# Designing a minibinder for a DUSAM domain-containing protein

Our target is a DUSAM domain-containing protein from Myxococcaceae.

Target sequence: MPDQRDWDAVSDLDRDLRNGTALEITEELRDLLRRTAVDVAIPAAEAERALQREADAATLTTEVARRIREGSRRLSRALTESTRRQEAGDMNGARQALRDAQAVEVVPLYVDIAQIQLESLDGD

Starting minibinder: DEARERIFDAAEAALENGEDPADAIFDALAEMGIESEDEIIELFSQFDLSSLTELLAIVEEANGDDDDDDDSEERARHVRRAQQLFALFKRRR

The two are predicted to dock like this:
């Protein structure tokens, strides 16, 4: 299970980068990026390579934050649309909205959440 | 049963006060000494599916549209915490 404090931290760093703050490469930052890259399914070797240069570490930070933000928004839209279809009596459409989000998602947490809702719709 | 009621009371009170129900749930868990993922998963394993679905609905109701740009990063954080709760529910098995 991802540590949401890690995800808050990397998202804050991405915001700082967008606002012009330079990224300071510390051991704490390296450890954060190693953990969060795994959380969002970036290969560990790719993350390790990015940590060799400040510019590549900034790119990694932005990509991790992007997967976190975009995956969360995609999931929220799918849950909302699934609920709307369920309330309209379209149970197959409600399931399909969740499966469509799963099909394009790489982040394990978001796949798992969609799966929980699919199981709830199946009457569990 | 007492833990379930305290969690629901905290979430409902937060919703009524315009606060974040997911944060209130985690705060209530911490007050009960339930802080590790394994402990949370074990607790949620005692909830039936109807109770879990109702709890998630309270959290989702608080996550309605947010038009305030000043709060967009804070809202994203709250949405992620709600999504973490959903994942913990999956792992209750």
């Amino acid at each position: 299970m991802p540590d949401q404090r890690d995800w808050d931290a990397v998202s804050d760093l991405d915001r700082d980068l967008r606002n012009g703050t330079a990224l300071e490469i510390t051991e704490e930052l390296r450890d954060l990026l190693r953990r969060t890259a795994v959380d969002v399914a970036i290969p560990a070797a790719e993350a390790e390579r990015a940590l060799q240069r400040e510019a590549d570490a900034a790119t990694l930070t932005t990509e991790v934050a992007r997967r976190i933000r975009e995956g969360s928004r995609r999931l929220s839209r799918a849950l909302t649309e699934s609920t709307r279809r369920q309330e309209a009596g379209d149970m197959n459409g409600a399931r399909q909205a969740l499966r469509d989000a799963q099909a394009v998602e790489v982040v394990p947490l978001y796949v798992d959440i969609a799966q929980i809702q699919l199981e709830s719709l199946d009457g569990d | 049963d007492e833990a379930r009621e305290r969690i629901f009371d905290a979430a409902e009170a937060a919703l009524e006060n315009g606060e974040d129900p997911a944060d209130a749930i985690f705060d209530a868990l911490a007050e009960m000494g339930i802080e590790s993922e394994d402990e949370i998963i074990e607790l949620f394993s005692q909830f039936d599916l109807s109770s879990l679905t109702e709890l998630l609905a309270i959290v989702e109701e608080a996550n309605g549209d947010d038009d305030d740009d000043d709060d967009s990063e804070e809202r994203a954080r709250h949405v992620r915490r709600a999504q973490q709760l959903f994942a913990l529910f999956k792992r209750r098995r």

Every structure and outcome here comes from computation, and none has been measured in an experiment.

1. We begin with mutant E60→Q, in the binder's fourth helix; predicted target binding is preserved. The swap trades a negative charge for a neutral amide of similar size. Neither design can be placed reliably on the target, so we have no contacts to compare. The starting design remains our reference, the best so far.

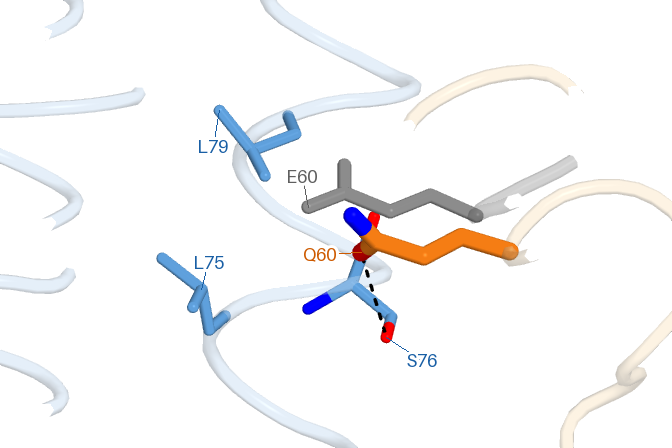
E60→Q near target L75, S76 and L79, with the old binder laid onto the new pose; close-ups show the old side chain in gray, the new in orange and target residues in blue. Only one of the repeated predictions is pictured each time, with dashes for its possible hydrogen bonds; only those that persist from model to model count as bonds in the text.

2. The modelled grip of the variant with T53→L in helix 4 and R77→N in helix 5 loosens. One swap removes a hydroxyl and the other a positive charge. Either might matter, but they come together and the binder's placement is still uncertain, so we cannot assign the loss. We keep neither.

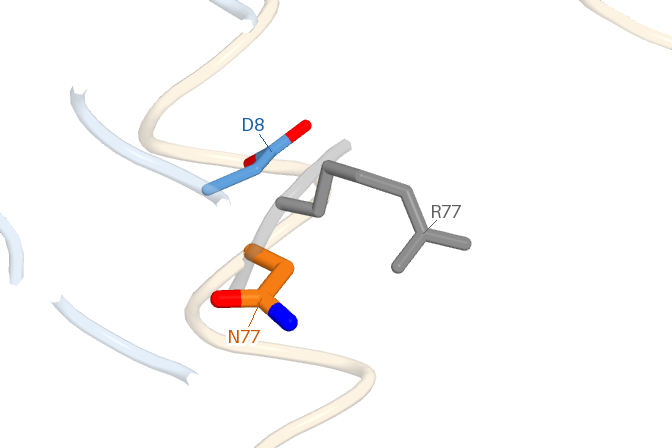
R77→N beside target D8.

3. The predicted affinity conferred by L49→V in helix 4 and K90→E in the tail about equals that of the reference. We have shortened a hydrophobic side chain and reversed a charge, yet there is still no dependable binding geometry to interpret. The reference stands.

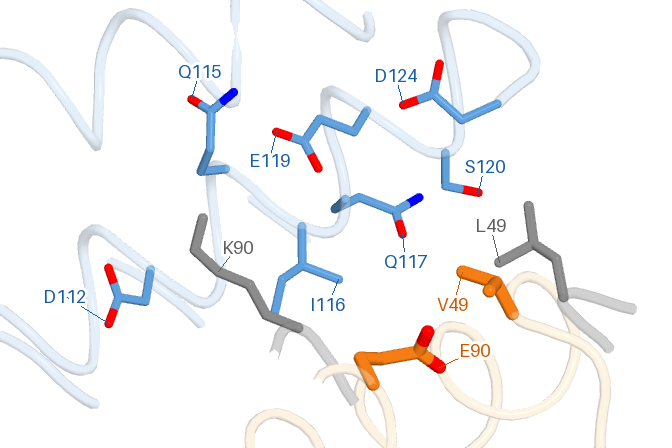
K90→E and L49→V, with target residues including D112, I116, Q117 and E119.

4. Introduce Q83→T in helix 5 and what you get is a decline in predicted binding. Threonine is shorter than glutamine and branches close to the backbone, so it may lose reach or suit the helix less well. Without a trustworthy pose that is conjecture. Q83 stays.

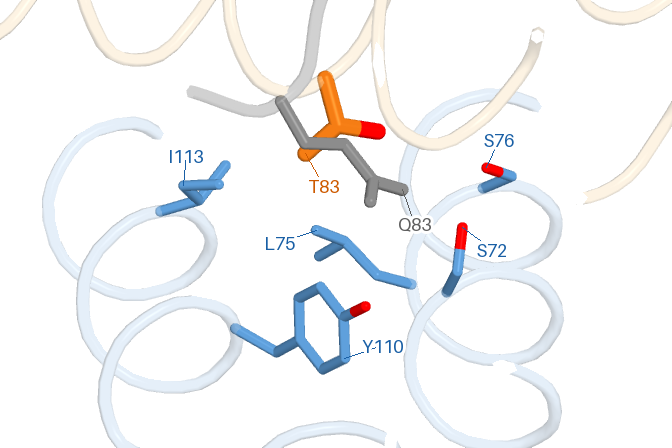
Q83→T near target S72, L75, S76, Y110 and I113.

5. Introducing F89→N at the end of helix 5 keeps the binder's predicted affinity about where it was. An aromatic ring gives way to a small amide, which finds no lasting partner on the target. The swap is not carried forward.

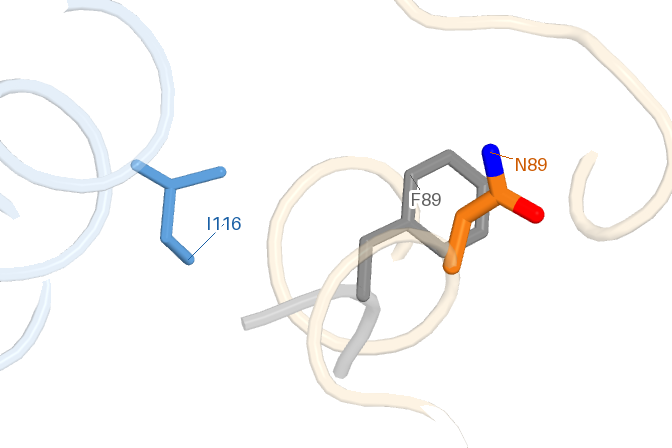
F89→N near target I116.

6. Next is mutant A76→Q, also in helix 5; computed target binding is essentially unchanged. The longer side chain rests against target R69, whereas the reference has no reliable pose at all. That contact brings no evident advantage, and we retain alanine.

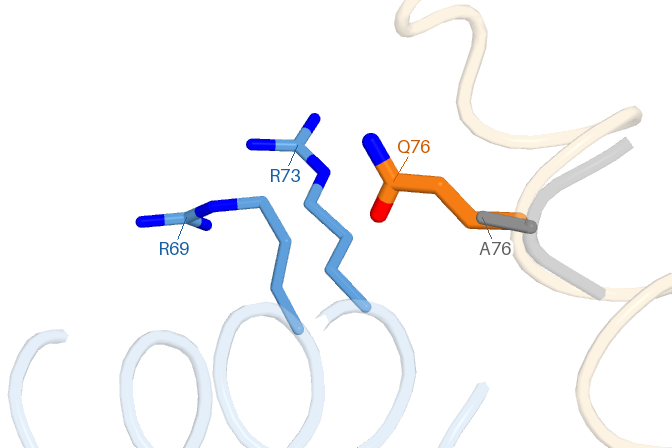
A76→Q with target R69 and R73.

7. The modelled grip of the variant with A57→T in helix 4 and D69→E in the loop before helix 5 tightens. The binder now settles into a definable pose, yet neither new side chain touches the target consistently. The effect may be indirect, and we cannot divide the credit. Both swaps enter the new reference.

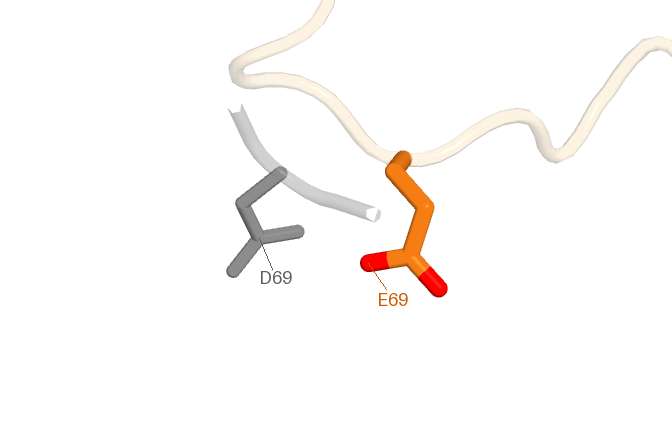
D69→E, with the old binder laid onto the new pose and no target residue near enough to draw.

8. The predicted affinity conferred by A82→L in helix 5 exceeds that of the reference. Neither alanine nor leucine holds a target contact here, but the binder shifts. Its R77 gains a salt bridge to target D12, while also approaching the like-charged R15, and its Q84 meets target Q4. Binder E37, A87 and R91 leave target M1, I113 and I116, respectively. Perhaps the bulkier leucine changes how the helix sits within the binder. We carry it forward.

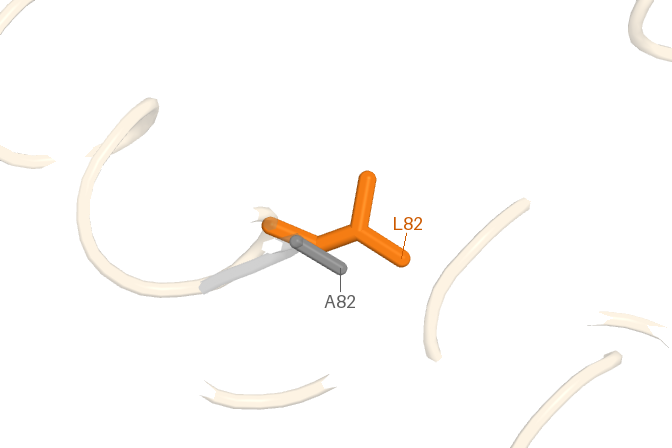
A82→L, with no target residue close enough to show.

9. Introduce Q84→A in helix 5 and what you get is a large improvement in predicted binding. The glutamine lay against target M1 and Q4 and hydrogen-bonded to the backbone of P2; alanine keeps only the touch on Q4. Binder K90 gains a salt bridge to target D112, while binder R80 loses target Q4 and W7, and binder L88 loses M1. So giving up a hydrogen bond can pay. A small, helix-favoring residue may simply fit better beside the target's N-terminus. This is our new reference.

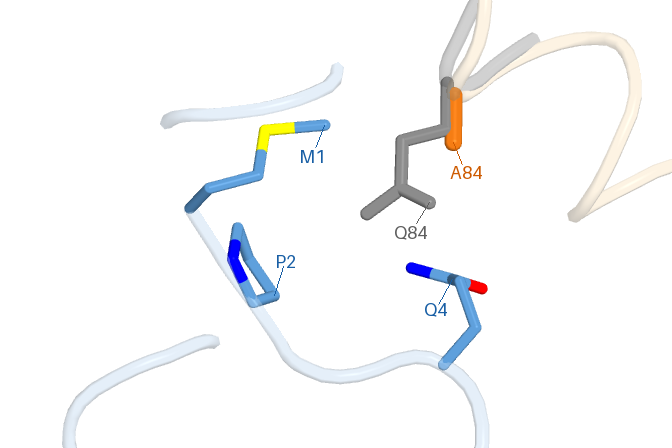
Q84→A beside target M1, P2 and Q4.

10. Introducing L49→I into helix 4 raises the binder's predicted affinity. Leucine reached only target I116, while isoleucine lies against I116, Q117 and S120. The two are isomers, so the gain plausibly comes from shape, with the branch nearer the backbone fitting this stretch of target helix. Binder K90 loses its bridge to target D112, but we still come out ahead and adopt I49.

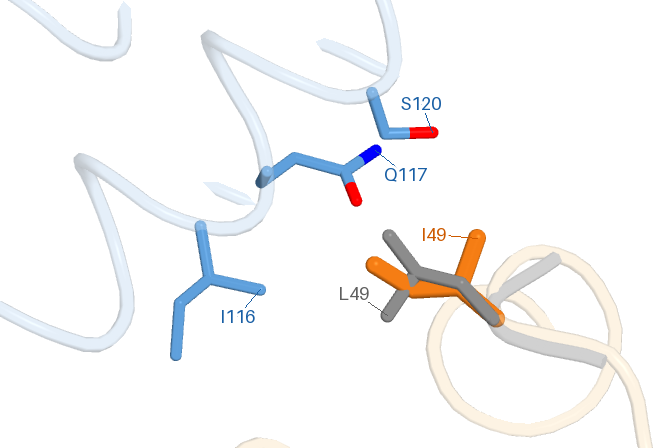
L49→I against target I116, Q117 and S120.

11. Now mutant D66→N, in the acidic loop before helix 5; predicted target binding is sharply diminished. The aspartate only grazed target R73, and the asparagine variant makes a backbone hydrogen bond with it. Binder E60 gains a hydrogen bond to target S76 but leaves T80, while binder I49 leaves target Q117 and binder F86 leaves target L79. Removing negative charge near an arginine may cost something, as may the lost packing. We keep D66.

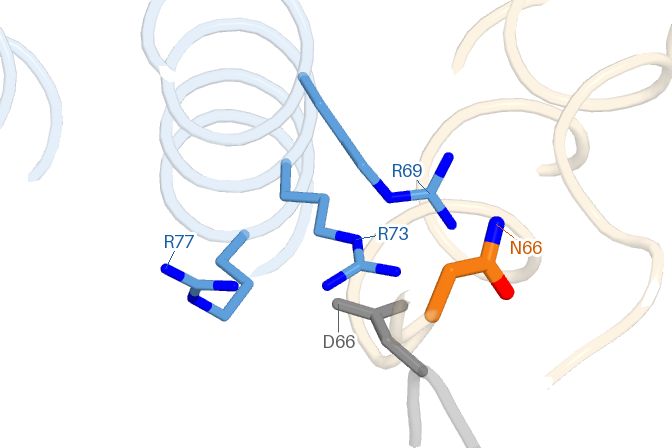
D66→N near target R69, R73 and R77.

12. The modelled grip of the variant with F44→L in helix 3 and T53→L in helix 4 loosens greatly. Position 44 has no stable target contact either way. Binder T53 hydrogen-bonded to target Q117, which a leucine side chain cannot do, and L53 leans on target L79 instead. Binder I49 loses target Q117 and S120, and binder F86 moves from target L79 to I116. A new salt bridge from binder R77 to target D8 does not compensate, and both swaps are dropped.

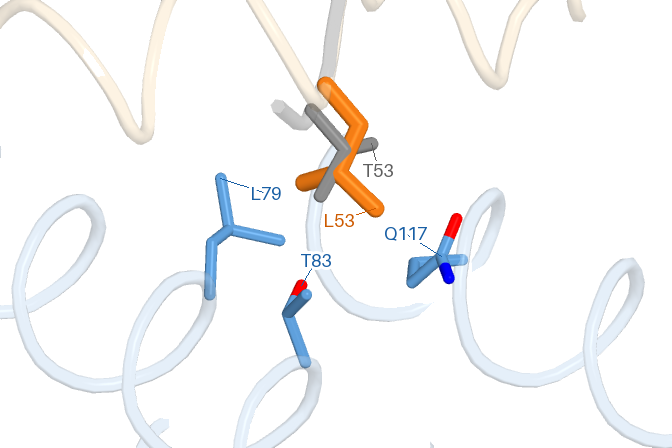
T53→L with target L79, T83 and Q117.

13. The predicted affinity conferred by T53→L together with E74→K in helix 5 trails far behind that of the reference. Position 74 stays clear of the target with either charge. L53 now touches target Q117, but without the hydrogen bond. Again binder I49 loses target Q117 and S120, and binder F86 loses target L79. The repetition casts suspicion on L53, though we have not seen it alone. The reference holds.

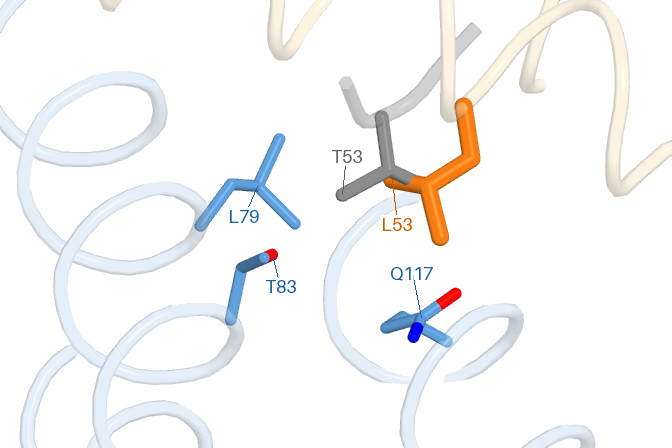
T53→L in this variant, near target L79, T83 and Q117.

14. Introduce D20→S, in an early loop of the binder, and what you get is a steep decline in predicted binding. Neither residue engages the target, yet the pose moves. Binder I49 slips off target Q117 and S120, and binder E60 rearranges around target S76, L79 and T80. Local contacts do not explain this; the aspartate may help organize the binder's fold. It stays.

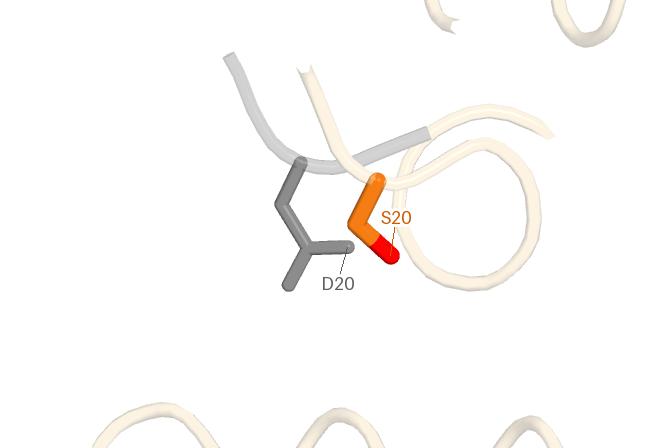
D20→S, too far from the target for any of its residues to appear.

15. Introducing R77→K into helix 5 greatly lowers the binder's predicted affinity. Like arginine, lysine lies against target D8 and forms a salt bridge with D12. Elsewhere, binder A84 brushes target Q4 and binder I49 loses target Q117. The contacts hardly account for so large a drop, though arginine's broad guanidinium group may hold this acidic patch in a better geometry. We retain R77.

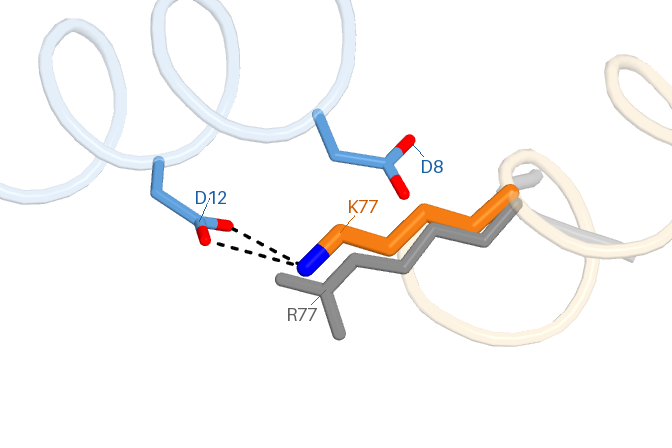
R77→K facing target D8 and D12.

16. Consider mutant L56→N, in helix 4; predicted target binding is about the same. Leucine only skimmed target L79 and T80. Asparagine rests against L79 and hydrogen-bonds to T80 and to both the side chain and backbone of S76. The cost of taking these polar groups out of water may cancel what the bonds earn. The reference keeps L56.

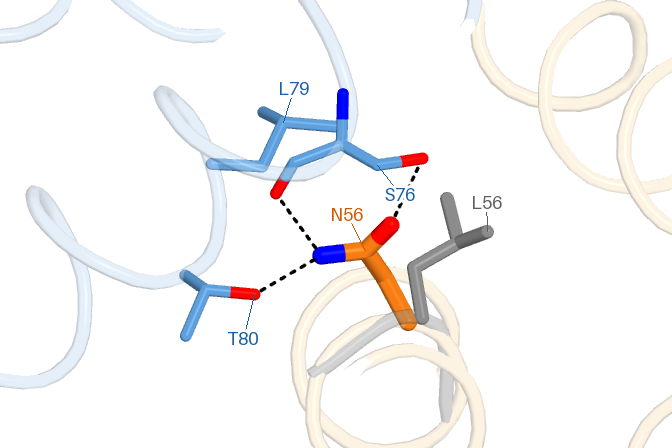
L56→N among target S76, L79 and T80.

The best design overall is variant 10, which carries L49→I, A57→T, D69→E, A82→L and Q84→A. It has a confidently modelled interface and is predicted to bind far better than the start.

Final minibinder: DEARERIFDAAEAALENGEDPADAIFDALAEMGIESEDEIIELFSQFDISSLTELLTIVEEANGDDDDEDDSEERARHVRRLQALFALFKRRR

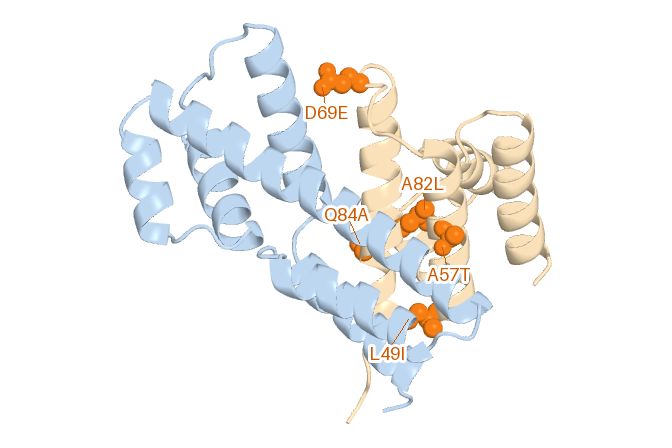
The final complex, with the target in pale blue, the binder in pale orange and side chains that differ from the start as orange spheres.

So what does this target want? The predictions favor a binder that presents helices 4 and 5, with charged side chains facing the target's first helix. Binder R77 bridges to target D12, R80 and R81 to target D8, and E73 to target R15 and R18, despite lying near D12. At 77, arginine is preferred to lysine.

In the middle, the model has polar side chains: binder Q83 hydrogen-bonds to target S72 and S76, and binder S72 to target R69, while binder E60 rests against target S76 and T80. Beyond them come hydrophobic contacts, with binder F86 against target L79 and I113, and binder I49 against target I116, Q117 and S120. Binder T53 adds a hydrogen bond to Q117. Many of these positions were never varied alone, so their roles are read from the model.

The predictions also favor a small residue at binder position 84, leucine at 82 and the aspartates at 20 and 66. They argue against threonine at 83 and, less certainly, leucine at 53. Be wary of anything that pulls binder I49 away from target Q117, a loss shared by all the steepest predicted declines, and do not assume that an extra hydrogen bond will help.